The binder covered a mixed surface on a non-canonical purine NTP pyrophosphatase from Chloroflexota. A helix bearing both greasy and charged side chains, a loop containing methionine, proline and phenylalanine, and further helical segments with aromatic residues all faced the helical minibinder. The structures and binding outcomes described here are computed predictions, with no measured affinities behind them.

Target sequence: MNIHSNSKILLGTGNLAKQETLRWLLDGLSLRCFTPSDLGLTTVPDETGSTHLEIACQKALQWSATTSMLVIASDGGLTVPSLGDYWESRFTHRFAGQDASDEDRIKQLLELMNSFTGEDRKASWIESIAIADHDEVLTSWEITGADGLISNDPGEDTGMPGFWVFSIWFIPQFGKYYNQLTTSEKETINDHWGQLKRNVQAFFQKRSV

Starting binder sequence: MTFEERAREAQRFLKRNLPRFKGEERQELTDILQVIGRYLYGPRLSDRQLIAALRRYRAEFKSPAIKRITDDVLEILR

In silico complex, binder last:
């Protein structure tokens, strides 16, 4: 597959904030980005895969099949190993109910963690990216990062819809809560996103004409 | 003030306004909060990317009140 200047790509999500993350992955590439709304699409892909990678691939394939376009899609979530079967990272935003507030999500997760201490409170973020075209997954990646500990108490600032995890996130590497990190420390913790961006950039740069 | 400090101010402004809206207007305001969250806490959007996103959303928002609030956010970020 060769990429020409202004080749079209669909940002395979209806979530506006996630669309900005996908645009960021593509920054500086000569691609014309479209959203599902730009194309009048109201249906969302099924998320029936058993892993984030399978779900990202599934979403990319379904968007690509519907539109006959090159698609980039993603899926991510919080892993909490000590919770075993009581926690599924695919449901990070849904586990407390479809209409749950971030405060409800924080409360429920902290209740689940109540009996765990120290290193048994480990958590990490998994993120998967897939690129598909004409019913074929061209490439995909899955990277885990942002290693930390779920604190015993909510942090002071829980005010960002969809980002509630970081209000209860302690980073042993720096001895700080996430909200206390400097910009440089945040870059270190979020290096999995930097790796994903480098992978996406390299994929398209190799195919640019 | 740094751009990040202005983004946190915009966050506080939006949170104060969120209870005043319901339905579609609340969703539009929530969309603004979420993209600011991507800038502050997620993969590192640039200052310029945040501004560009807000301008795109403003153009597509239906509510005149939410368009005005978006303009206020853009002014905070200047």
């Amino acid at each position: 597959m060769n990429i020409h200047s202004n080749s079209k790509i669909l940002l395979g999500t209806g979530n506006l904030a996630k669309q900005e993350t996908l645009r960021w992955l593509l920054d500086g590439l000569s691609l014309r980005c479209f959203t599902p709304s730009d194309l009048g699409l109201t249906t969302v892909p099924d998320e029936t895969g058993s892993t984030h990678l399978e779900i990202a691939c599934q979403k990319a394939l379904q968007w690509s099949a519907t539109t006959s376009m090159l698609v980039i899609a993603s899926d991510g979530g919080l892993t909490v190993p000590s919770l075993g079967d009581y926690w599924e990272s695919r449901f990070t935003h849904r586990f407390a109910g479809q209409d749950a507030s971030d405060e409800d999500r924080i409360k429920q997760l902290l209740e689940l963690m109540n009996s765990f201490t120290g290193e048994d409170r480990k958590a990490s973020w998994i993120e998967s990216i897939a690129i598909a075209d004409h019913d074929e997954v061209l490439t995909s990646w899955e990277i885990t990062g942002a290693d930390g500990l779920i604190s015993n108490d909510p942090g002071e600032d829980t005010g960002m819809p969809g980002f509630w995890v970081f209000s209860i996130w302690f980073i042993p590497q720096f001895g700080k809560y996430y909200n206390q990190l400097t910009t440089s420390e945040k870059e270190t913790i979020n290096d999995h996103w930097g790796q994903l961006k480098r992978n996406v950039q390299a994929f398209f740069q190799k195919r640019s004409v | 003030m740094t751009f990040e400090e202005r983004a946190r101010e915009a966050q506080r402004f939006l949170k104060r306004n969120l209870p005043r809206f319901k339905g579609e207007e609340r969703q539009e305001l929530t969309d603004i909060l979420q993209v600011i969250g991507r800038y502050l806490y997620g993969p590192r959007l640039s200052d310029r990317q945040l501004i560009a996103a807000l301008r795109r959303y403003r153009a597509e928002f239906k509510s005149p009140a939410i368009k005005r609030i978006t303009d206020d956010v853009l002014e905070i970020l200047r």

Each mutant was compared with the parent sequence, meaning the best design up to that point.

## Leu33 to lysine

L33K appeared to impair predicted binding. Leu33, in the binder's second helix, had rested against target Pro161, whereas lysine hydrogen-bonded to the backbone of target Gly159. An exposed polar bond was probably poor compensation for nonpolar contact with the proline ring.

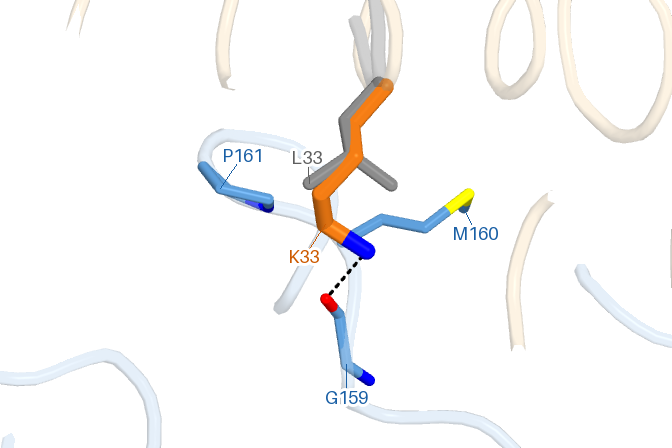
L33K beside target Gly159, Met160 and Pro161, with the old side chain gray, the new one orange and target residues blue. These views use one predicted model apiece and draw its polar contacts as dashes; the text follows the consensus of the predictions, so the two can differ.

## Tyr41 to lysine

Y41K yielded a binder predicted to grip less firmly than the parent sequence. Tyr41, in the second helix, had lain against target Met160 and Tyr178, with hydrogen bonds to Asp157 and, through the backbone, Tyr178. Lysine offered only a salt bridge to Asp157, apparently too little to replace the ring.

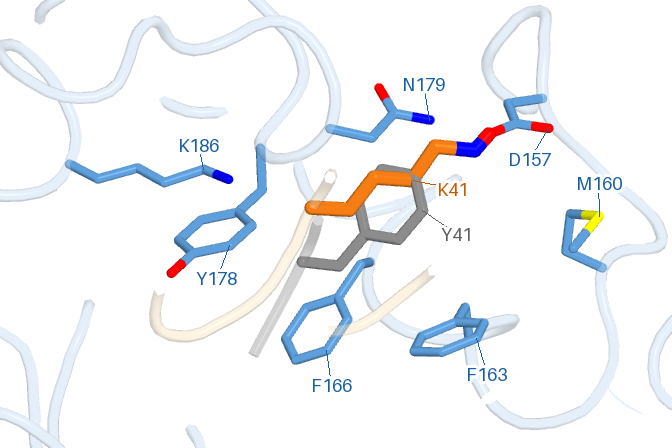
Y41K with target Asp157, Met160, Phe163, Phe166 and Tyr178.

## Gln11 to methionine

Once Q11M was made, the modelled interaction remained about as strong. Gln11, in the binder's first helix, had leaned on target Met160, which methionine merely grazed. Extra hydrophobicity presumably earned little without a close fit, and the change was set aside.

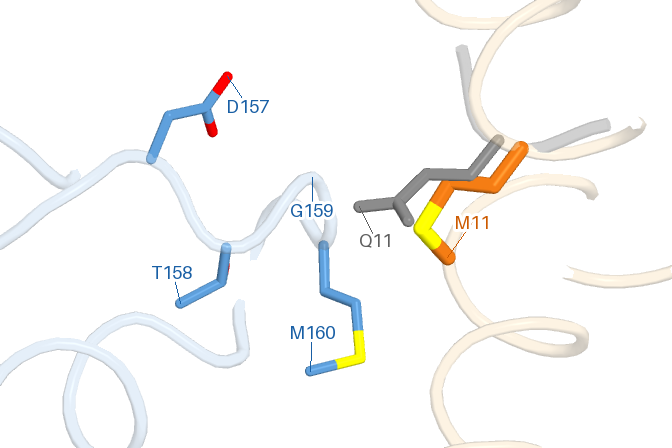
Q11M near target Asp157, Gly159 and Met160.

## Gly42 to methionine

Versus the parent sequence, G42M was predicted to be the stronger binder. Gly42, ending the second helix, had only brushed target Asn190. Methionine reached lightly to target Phe163, Phe166, Tyr178 and Trp193, while binder Pro43 traded Trp24 and Trp193 for Lys186 and Glu187. The flexible, nonpolar side chain plausibly occupied vacant space among the aromatic rings. This mutant became the parent sequence.

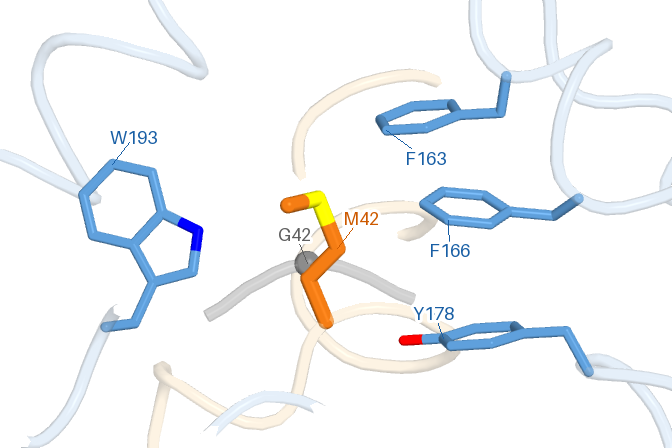
G42M among target Phe163, Phe166, Tyr178 and Trp193.

## Arg38 to glycine

R38G, in the binder's second helix, greatly weakened computed binding. Arginine had lain against target Ala17 and Phe163 and hydrogen-bonded to Thr21 and the Ala17 backbone. Glycine kept only a faint touch on Phe163. It probably left a gap in the interface, and its flexibility may also have loosened the helix.

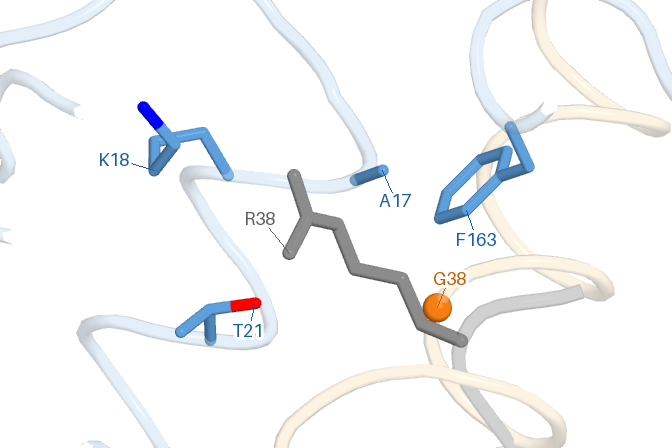
R38G with target Ala17, Lys18, Thr21 and Phe163.

## Arg44 to glycine

In essence, R44G moved predicted binding neither way. Arg44, in the loop after the binder's second helix, had contacted target Trp24 through packing and a backbone hydrogen bond. Glycine hardly reached that residue, which suggested that arginine had contributed little overall. The parent sequence was retained.

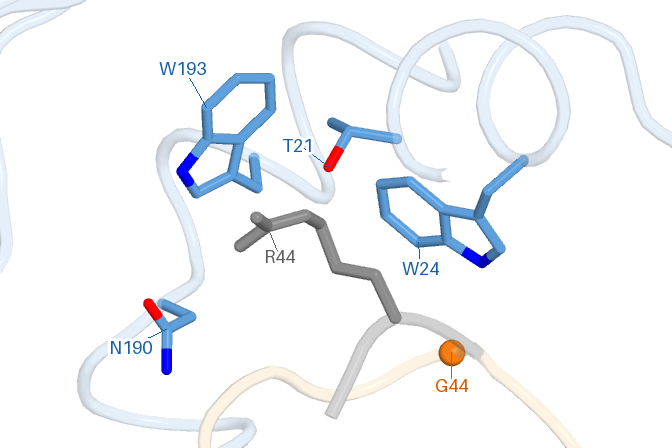
R44G near target Thr21, Trp24, Asn190 and Trp193.

## Arg44 to leucine

R44L appeared to improve predicted binding. Leucine preserved the packing and backbone bond with target Trp24 and added contact with Trp193, while binder Met42 settled against target Phe163. A branched hydrocarbon probably suited the tryptophan rings better than a long, charged side chain. The change joined G42M in the parent sequence.

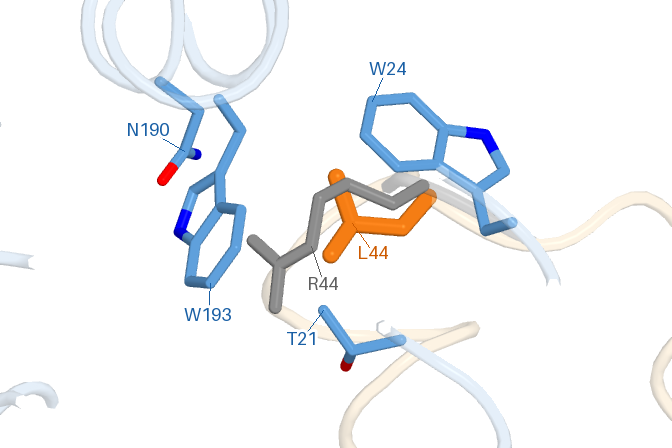
R44L with target Thr21, Trp24, Asn190 and Trp193.

## Arg56 to leucine

R56L yielded a binder expected to hold the target far less firmly. Arg56, in the binder's third helix, had formed a salt bridge with target Glu20 and lain against Arg23 despite their like charges. Leucine lost the bridge and scarcely met Arg23. Relief from repulsion apparently mattered much less than the lost pairing and packing.

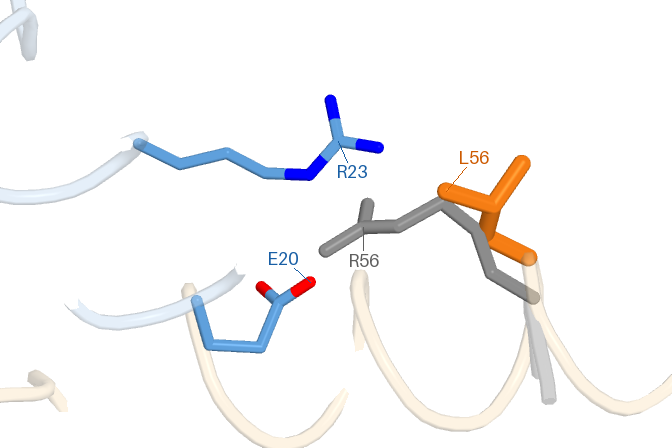
R56L opposite target Glu20 and Arg23.

## Arg56 to lysine

With R56K in place, the predicted interaction was undermined. Lysine paired with target Asp38 instead of Glu20 and remained near the positive charge of Arg23 without packing against it. It cost less than leucine, so charge probably helped, but arginine's reach and flat guanidinium group seemed to matter too.

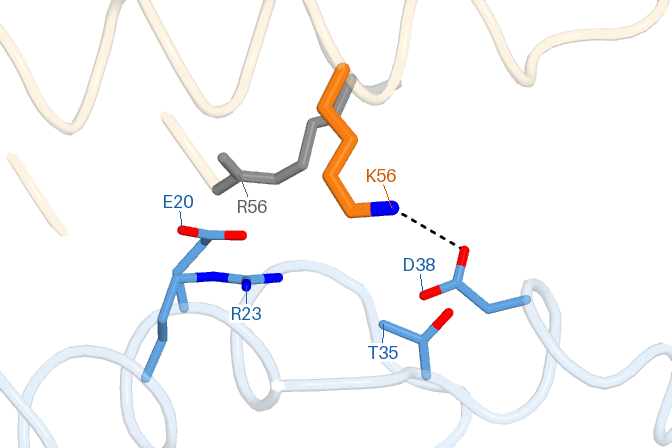
R56K with target Glu20, Arg23, Thr35 and Asp38.

## Tyr41 to lysine, with Met42 and Leu44

Against the updated parent sequence, Y41K was predicted to be a much weaker binder. Tyrosine had supplied packing on target Met160 and a backbone hydrogen bond to Tyr178. Lysine could not be placed reliably, so its contacts offered no explanation, although the result again suggested a need for the ring.

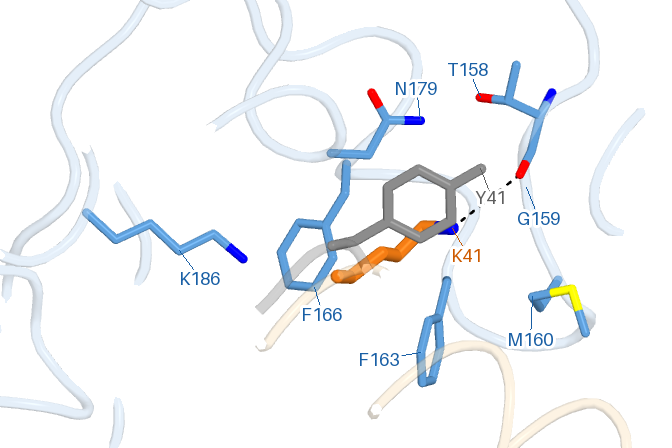
Y41K near target Met160, Phe163, Phe166, Asn179 and Lys186.

## Glu4 to serine

E4S, early in the binder's first helix, left computed binding essentially as it was. Glutamate had only skimmed target Thr183, and serine made no lasting contact. The position seemed peripheral, and the change was not kept.

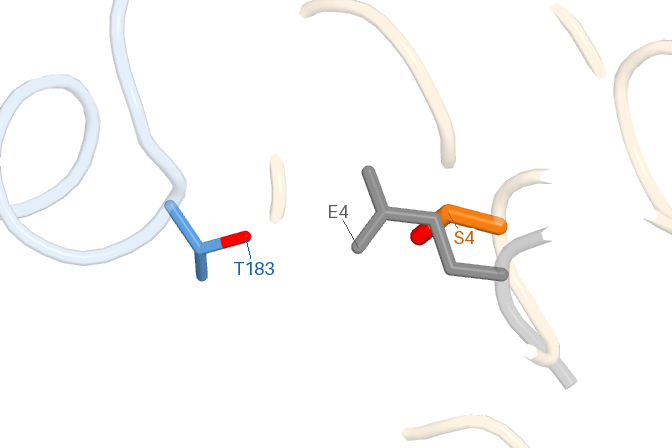
E4S near target Thr183.

## Leu44 to aspartate

Overall, L44D pushed predicted binding downward. Aspartate retained the binder loop's contacts with target Trp24 and gained a hydrogen bond to Thr21, but lost Trp193. Binder Met42 also withdrew from target Phe163. The new bond probably failed to repay the loss of nonpolar contact and the cost of drawing a carboxylate out of water.

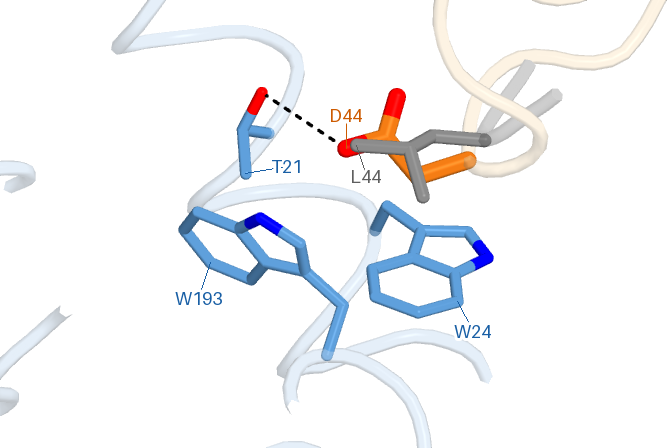
L44D with target Thr21, Trp24 and Trp193.

## Gln49 to phenylalanine

Q49F appeared to reduce predicted affinity. Gln49, in the binder's third helix, had hydrogen-bonded to target Asp27, whereas phenylalanine spread across Arg23, Trp24 and Asp27. Binder Met42 and Pro43 lost their respective contacts with target Phe163 and Glu187. The bulky ring may have matched this charged edge poorly and disturbed the fit elsewhere.

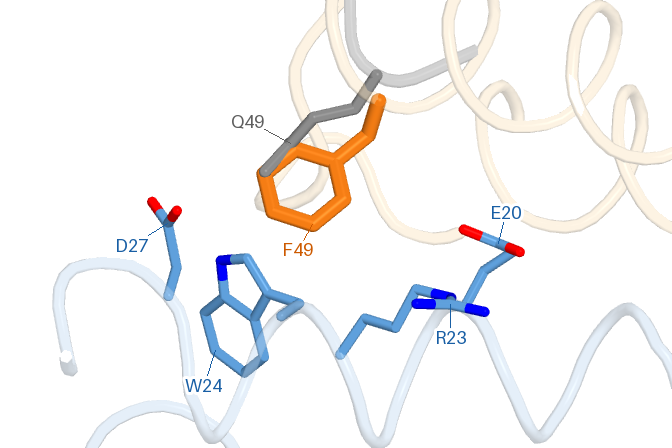
Q49F with target Glu20, Arg23, Trp24 and Asp27.

## Arg38 to glutamine

R38Q yielded a binder predicted to grip about as firmly as the parent sequence. Glutamine reproduced arginine's packing on target Ala17 and Phe163 and its hydrogen bond to Thr21, and also bonded to the Ala17 backbone. Positive charge thus seemed dispensable here, although arginine was retained.

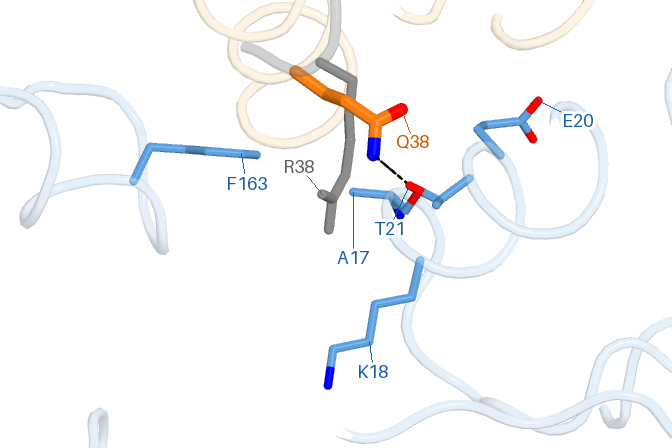
R38Q with target Ala17, Glu20, Thr21 and Phe163.

## Tyr57 to valine

Once Y57V was made, the modelled interaction was strengthened. Tyr57, in the binder's third helix, had packed against and hydrogen-bonded to target Leu16 and Glu20, while valine kept only the Leu16 packing. Elsewhere, binder Met42 gained a backbone hydrogen bond to target Asn190, Leu44 met Thr21, and Leu45 shifted from Glu20 to Trp24. The local losses could not explain the gain, but the smaller residue may have let the binder seat better. The change was carried forward.

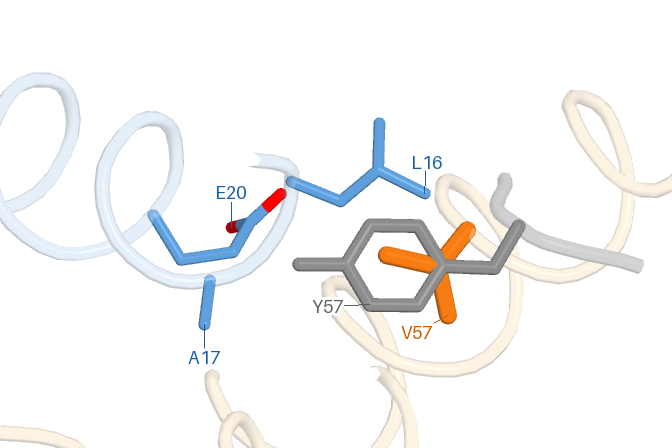
Y57V beside target Leu16, Ala17 and Glu20.

## Arg38 to histidine

Versus the parent sequence, R38H was predicted to be the weaker binder. Histidine maintained contact with target Ala17 and the hydrogen bond to Thr21, and added packing on Phe163, so its own contacts did not explain the decline. Binder Met42 lost its backbone bond to target Asn190, perhaps because the rigid ring shifted the helix.

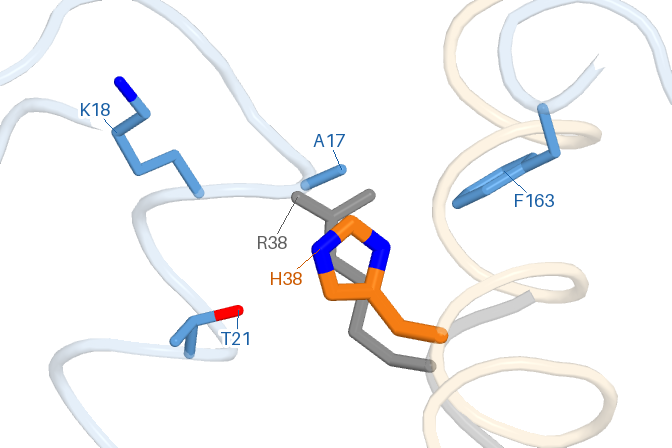
R38H with target Ala17, Lys18, Thr21 and Phe163.

## Lys15 to glutamate

K15E, in the binder's first helix, left expected binding roughly unchanged. Lysine had only grazed target Asp157 and Gly159, and glutamate was similarly loose against Met160. Tolerance of a charge reversal suggested little contribution from this position, and lysine stayed.

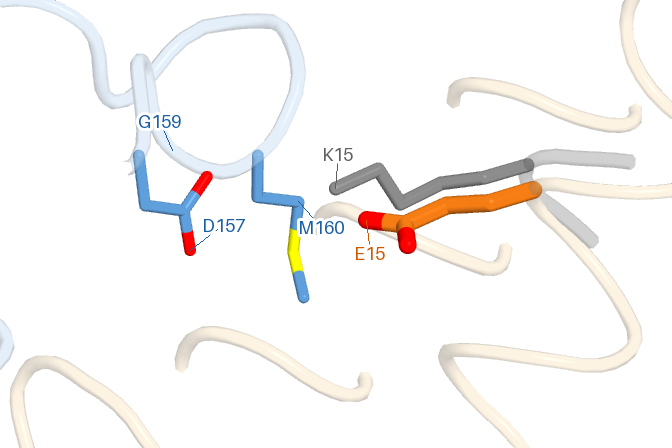
K15E near target Asp157, Gly159 and Met160.

## The resulting design

The best design combined G42M/R44L/Y57V. It was predicted to bind far better than the starting sequence, with a confidently modelled interface.

Final binder sequence: MTFEERAREAQRFLKRNLPRFKGEERQELTDILQVIGRYLYMPLLSDRQLIAALRRVRAEFKSPAIKRITDDVLEILR

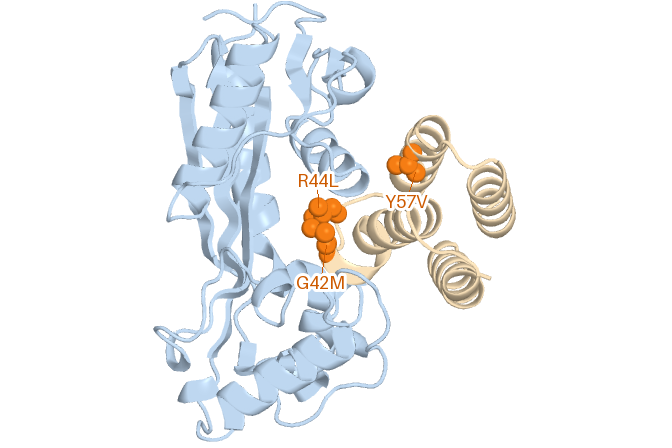
The final complex, with the target pale blue, the binder pale orange and the side chains changed from the start shown as orange spheres.

The predictions favored a nonpolar center on the binder: Tyr41 against target Met160, Phe163 and Phe166, Met42 against Phe163 and Trp193, and Leu44 against Trp24 and Trp193. On the flanks, they favored leucine at binder position 33 for target Pro161, and compact valine over tyrosine at 57 for Leu16.

Polar recognition appeared to depend on shape as well as charge. Binder position 38 was best served by a flexible hydrogen-bonding side chain, arginine or glutamine, reaching target Thr21. Position 56 favored arginine paired with target Glu20, and 49 favored glutamine facing Asp27. Binder positions 4, 11 and 15 tolerated the changes tried. The predictions argued against lysine at 33 or 41, aspartate at 44, phenylalanine at 49, glycine or histidine at 38, and leucine or lysine at 56.